# Side-chain swaps in a minibinder against a DUF4168 protein

The binder covered a helical surface of a DUF4168 domain-containing protein from Desulfonatronospira, where aliphatic and aromatic side chains lay among charged and polar ones. All structures and effects described here were computed, and none was measured in the lab.

Target sequence: MQDSKNFMGSDIGESEMDKVAEAYKSIKSIKENVHKEMTALNDSDETLQKLEKAGEDMVRAVEQQGLDFETYNEAMEAVKTDDELRRSLNKRLQSSGEH

Starting minibinder, 92 residues: SRVNIKDFKKELKKSGISPKDLERILKVLDKIDKDYVSLEELANALKNVVDSPKHMKTIVKLAKALEKLGKQVSDKEAVDFAKALFLSANSF

Co-folded model of the target and the binder:
Amino acid sequence: MQDSKNFMGSDIGESEMDKVAEAYKSIKSIKENVHKEMTALNDSDETLQKLEKAGEDMVRAVEQQGLDFETYNEAMEAVKTDDELRRSLNKRLQSSGEH
Amino acid sequence: SRVNIKDFKKELKKSGISPKDLERILKVLDKIDKDYVSLEELANALKNVVDSPKHMKTIVKLAKALEKLGKQVSDKEAVDFAKALFLSANSF
């Protein structure tokens, strides 16, 4: 009885939120790296090919965490409207880059 | 630069975009009540329907369709359009 009442709120599986946070960080890193490289590119076909490859790399980064991309997308959509999930994600992102 | 919506729709129908993505894109474009839009307006209209890394092939094909409107859109402008959509995808 007590245990079911204590499951309310943001206790949605720390392992799953860990995976979402790691995938998010990898995707952000890929976007930053591609943005950097594109300031040096002059050829439109090369730039478009690099963007397409970056998309493939981001999907792969999610899958490497053991998530399918649809599950990752659902989590990221939920973060937009669920304050508890958003705080959970932000907490993980702060601890990874902070010192 | 200004993009003629009717001309862009013609190029999209020839672009090889998947039927599912094309339908979603055309639905958004049909709601635009202007004959011409800026590339910024176009990107803002489409960013919510090609908002995932898995849509990158479609984003590249959108840019290639814009390149075929060469009198209206330069190759650099079409690439900048694709970059804008890329950066907005999964923007969290």

Each mutant carried one swap in the binder and was compared with the reference, meaning the best design up to that point.

## A82L

Swapping A82 in helix 5 for leucine was predicted to impair binding. The alanine had only grazed target L48 and L51, and the mutant could not be placed reliably on the target. There may have been less room than those light contacts suggested.

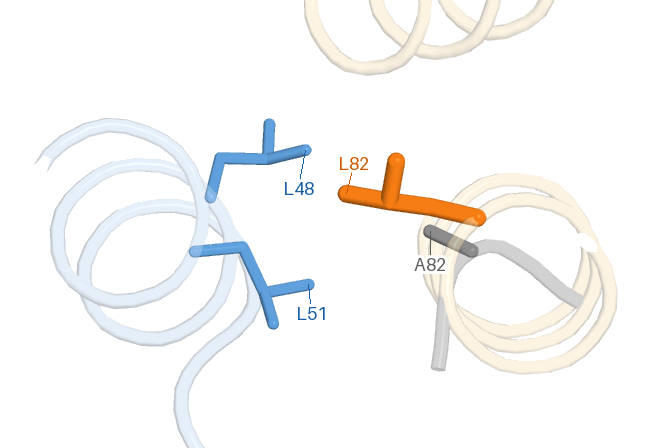
A82L, with the old side chain in gray, the new one in orange, and target L48 and L51 in blue. Here and below, any dashes link polar atoms that lie close in one sampled model; the description keeps to bonds found in a majority of the models.

## A63K

Predicted affinity fell sharply with A63K in helix 4. The alanine had rested against target L48, whereas lysine gave no trustworthy binding mode. A long, charged side chain probably suited this close hydrophobic contact poorly.

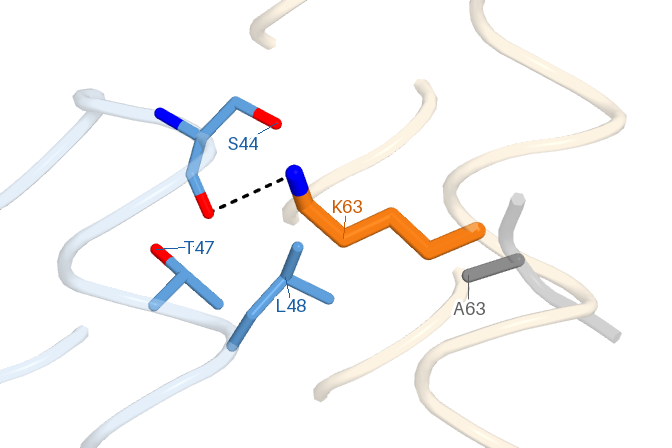
A63K beside target S44, T47 and L48.

## F86K

F86K, in helix 5, was predicted to be deleterious. The ring had lain among target K31, V34, L51, A54 and M58, and the mutant's placement was uncertain. Burying a positive charge in this mostly nonpolar patch, near another lysine, was probably costly.

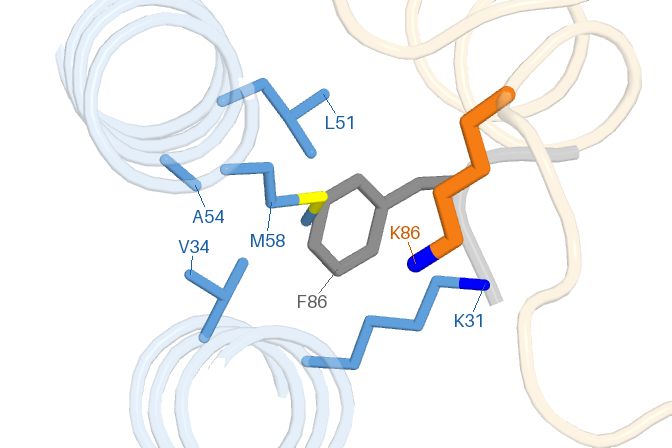
F86K among target K31, V34, L51, A54 and M58.

## A63L

The helix 4 mutant A63L was predicted to bind more weakly. Leucine still met target L48, but the binder shifted, separating its P53 from target M58 and F69 and its M56 from target G55. Binder K83 gained a hydrogen bond to the backbone of target M38, while binder D75 approached the like charge of target D43. Together with A63K, this suggested that bulk itself was a problem.

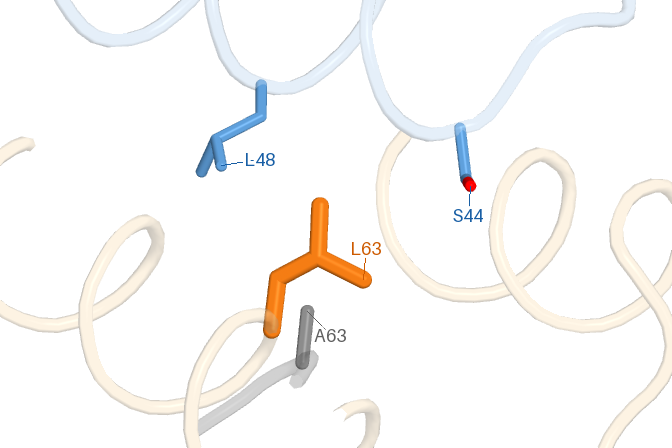
A63L with target S44 and L48.

## A82M

With A82M in helix 5, predicted affinity was lower. Alanine's glancing contact with target L48 and L51 gave way to an uncertain docking, so even a flexible hydrophobic side chain seemed hard to accommodate.

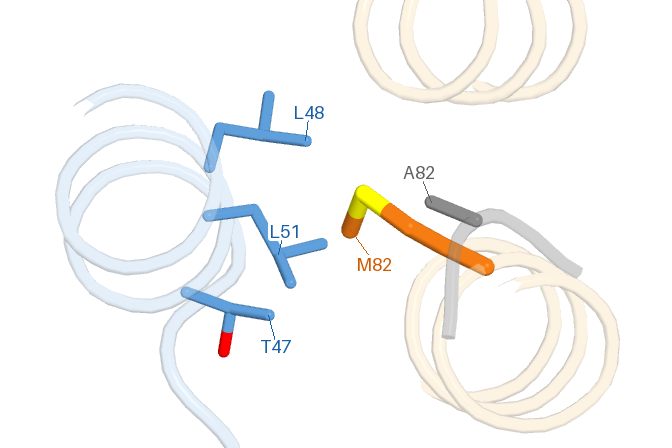
A82M near target T47, L48 and L51.

## A82Y

A82Y, at the same site, was predicted to impair binding. Tyrosine hydrogen-bonded to target S44 and lay against T47, L48 and L51. However, binder V79 lost target S44 and L48, and binder P53 lost target F69. As with leucine and methionine, extra size apparently disturbed the fit.

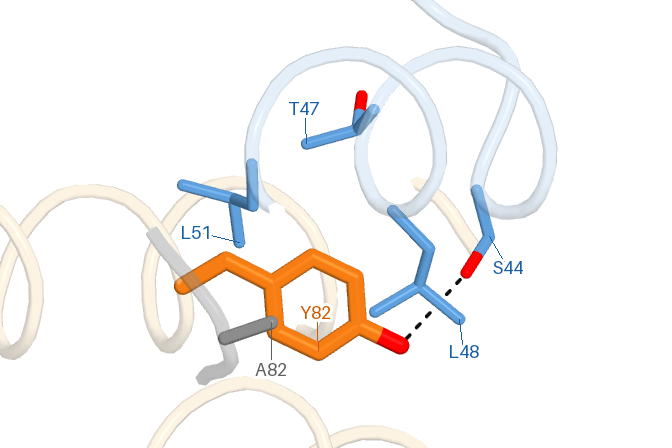
A82Y with target S44, T47, L48 and L51.

## V79A

V79A in helix 5 was predicted to be neutral and was not kept. Alanine retained target S44 and T47 but no longer reached L48, suggesting that this part of valine's contact mattered little.

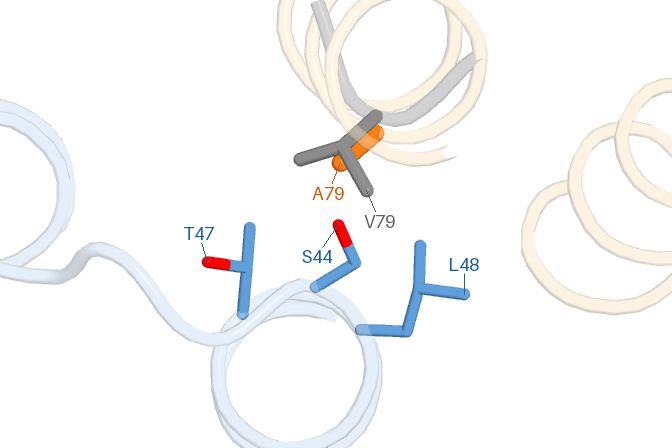
V79A beside target S44, T47 and L48.

## A89R

Predicted affinity hardly moved with A89R in the C-terminal loop, so the reference stood. Alanine's backbone hydrogen bond to target K31 disappeared, and arginine found no lasting partner. The contacts did not explain why the loss was tolerated.

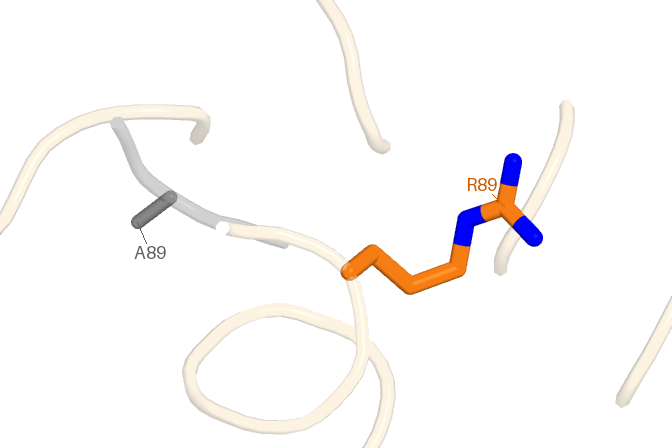
A89R, with the old binder overlaid on the new pose and no target residue near enough to draw.

## F92D

F92D, at the C terminus, left predicted affinity about level and was not adopted. Phenylalanine had touched target Y24, M76 and K80, while aspartate made no stable contact. A chain end can be mobile, which may have limited the ring's contribution.

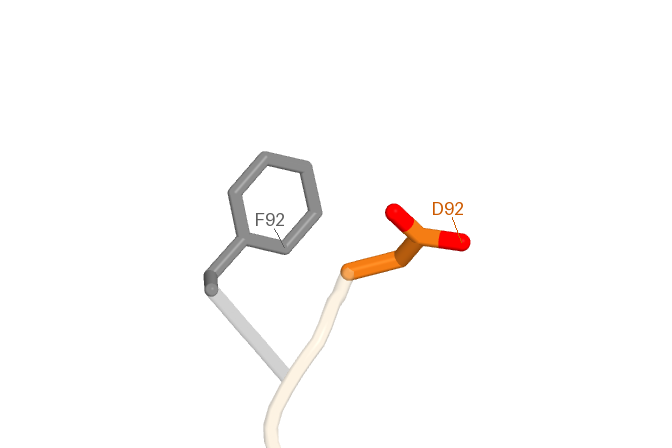
F92D, with the old binder superimposed on the new pose and no target residue in drawing range.

## K83F

K83F in helix 5 was predicted to improve binding, and this mutant became the reference. Lysine had contacted only target M38, whereas phenylalanine also reached V34, T47 and L51. The ring probably covered this largely nonpolar patch better than a charged chain could. Binder F92 also gained target R86 and L89.

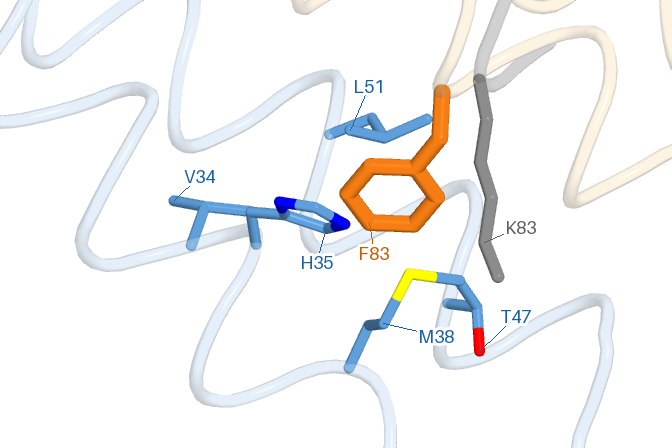
K83F among target V34, H35, M38, T47 and L51.

## D51N on the K83F background

Predicted affinity fell with D51N, in the loop before helix 4. Aspartate had sat near the like charge of target E77, but asparagine held no contact, and binder P53 and M56 lost target I27 and M58, respectively. Any relief from repulsion was apparently outweighed.

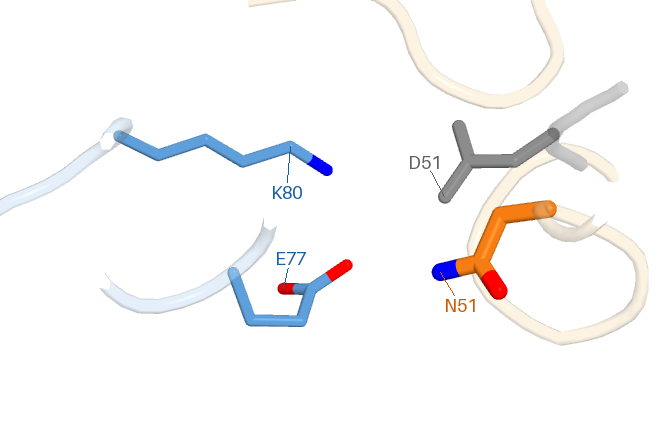
D51N near target E77 and K80.

## P19K

The helix 2 mutant P19K was predicted to bind much more tightly, and the swap was carried forward with K83F. Neither proline nor lysine had a lasting target contact. Elsewhere, binder K57 met target E52, and binder N90 reached target I27 and hydrogen-bonded to target Y72, while binder P53 lost target I27. The effect was presumably indirect, perhaps through the binder's shape or net charge.

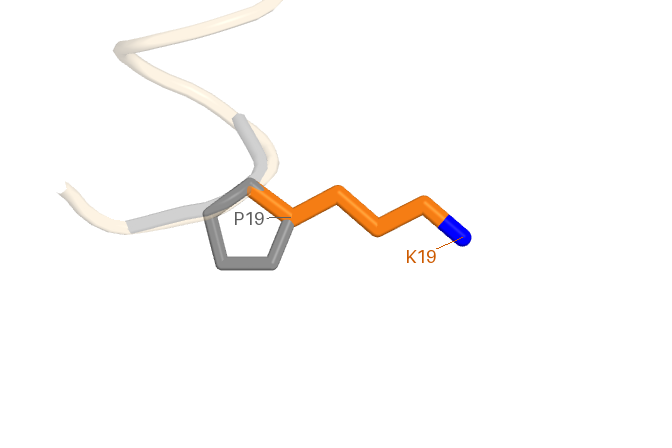
P19K, with the old binder laid over the new pose and no target residue close enough to show.

## D51N on the P19K/K83F background

Here the loop swap D51N was predicted to be strongly deleterious. In this reference, the aspartate formed a salt bridge with target K80 while remaining near E77. Asparagine lost that bridge, which may explain the larger penalty. Binder S52 also lost its hydrogen bond to target N73, binder N90 left target I27, and binder F92 left target N90.

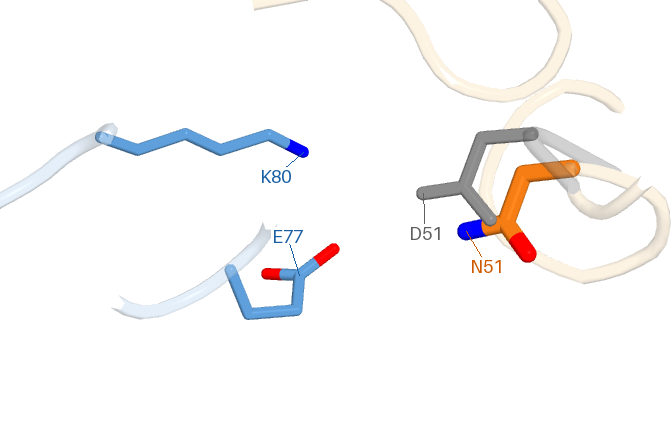
D51N with target E77 and K80.

## D75H

D75H in helix 5 lowered predicted affinity. Histidine settled against target S44, which aspartate had merely brushed. That closer contact offered no clear explanation for the result.

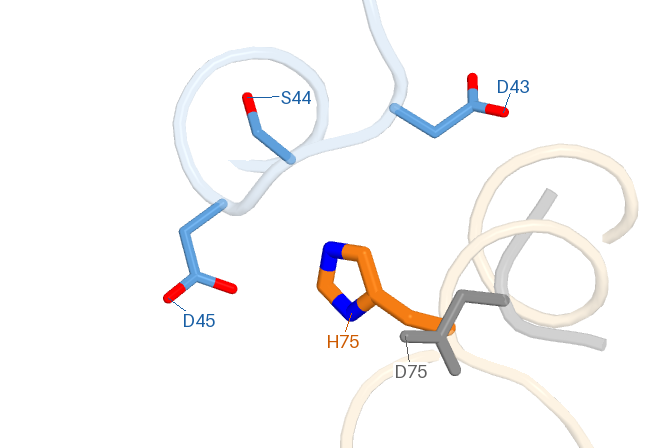
D75H beside target D43, S44 and D45.

## A89I

Predicted affinity rose with A89I in the C-terminal loop, and the swap joined the reference. The backbone hydrogen bond to target K31 persisted. Binder N90 exchanged target I27 for Y24 and M76, and binder F92 lost target L93. The branched side chain may have helped by repositioning the loop, since it gained no target partner itself.

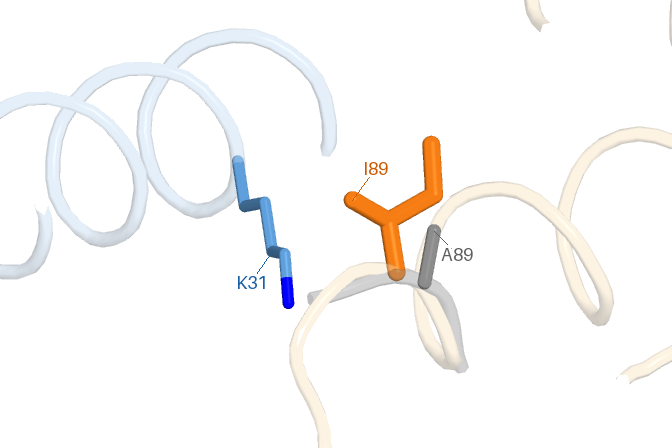
A89I next to target K31.

## F86S

F86S in helix 5 was predicted to be neutral, leaving the reference unchanged. Serine kept target L51 but lost K31, V34, A54 and M58. Binder M56 picked up target M58, binder N90 traded packing against target Y72 and M76 for I27, and binder F92 regained target L93. These adjustments may have compensated. The earlier F86K penalty thus seemed to reflect the lysine more than the missing ring, although the backgrounds differed.

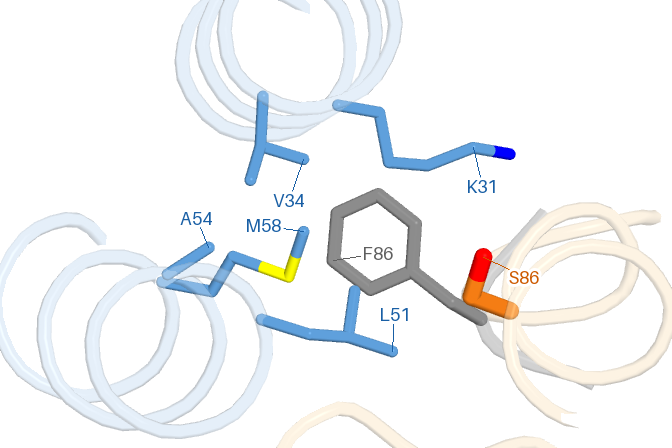
F86S among target K31, V34, L51, A54 and M58.

## P53I

The P53I mutant, altered at the start of helix 4, was predicted to bind more weakly. Isoleucine kept target M58 and F69 and added I27 and Y72, but binder V60 lost target L48 and binder N90 lost target M76. The compact, rigid proline may have seated the helix better.

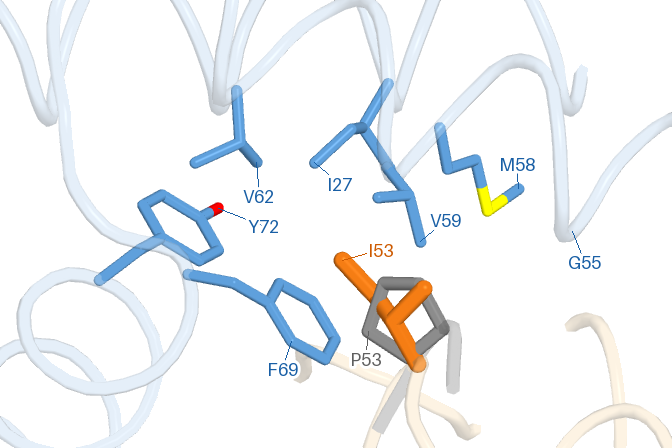
P53I with target residues including I27, M58, F69 and Y72.

## V79A on the P19K/K83F/A89I background

V79A in helix 5 again made little difference to predicted affinity and was not kept. Alanine held target S44 and T47 and lost L48, and binder E67 lost a hydrogen bond to target S44. Neither lost contact appeared essential.

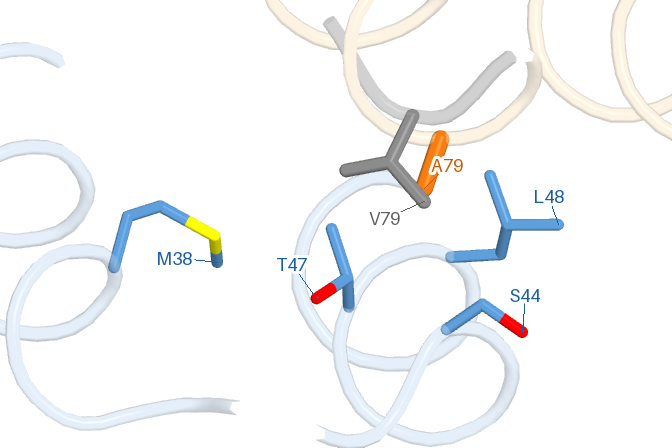
V79A near target M38, S44, T47 and L48.

## The resulting design

The best design was P19K/K83F/A89I. It was predicted to bind far more tightly than the start, with a confidently modelled interface.

Final sequence: SRVNIKDFKKELKKSGISKKDLERILKVLDKIDKDYVSLEELANALKNVVDSPKHMKTIVKLAKALEKLGKQVSDKEAVDFAFALFLSINSF

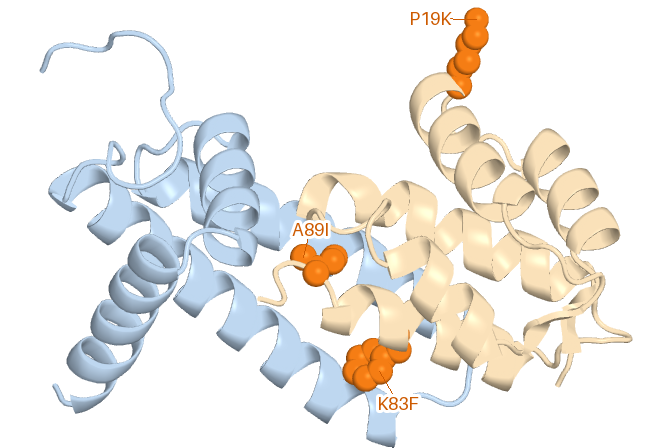
The whole final complex, with the target in pale blue, the binder in pale orange, and side chains changed from the start as orange spheres.

## What this target wants from a binder

The predictions favored a hydrophobic face on binder helices 4 and 5. Binder P53 met target M58 and F69, while binder M56, V60 and A63 covered the stretch around target L48 and L51. Phenylalanine was preferred to lysine at binder position 83, where it ended up against target H35 and M38.

Around that face, the models favored aspartate at binder position 51, paired with target K80, and isoleucine at 89, with its backbone bonded to target K31. Lysine at 19 was strongly preferred to proline despite lacking direct contact. Binder S52, K54 and N90 made polar links to target N73, E70 and Y72, respectively, but were never varied.

The predictions argued against enlarging binder A63 or A82, placing lysine at 86, or making the swaps D51N, P53I and D75H. Binder V79, F86 and F92 each accepted a smaller residue without a predicted gain or loss. Additional contacts were therefore a poor guide on their own, and a swap was best judged by how the rest of the modelled interface responded.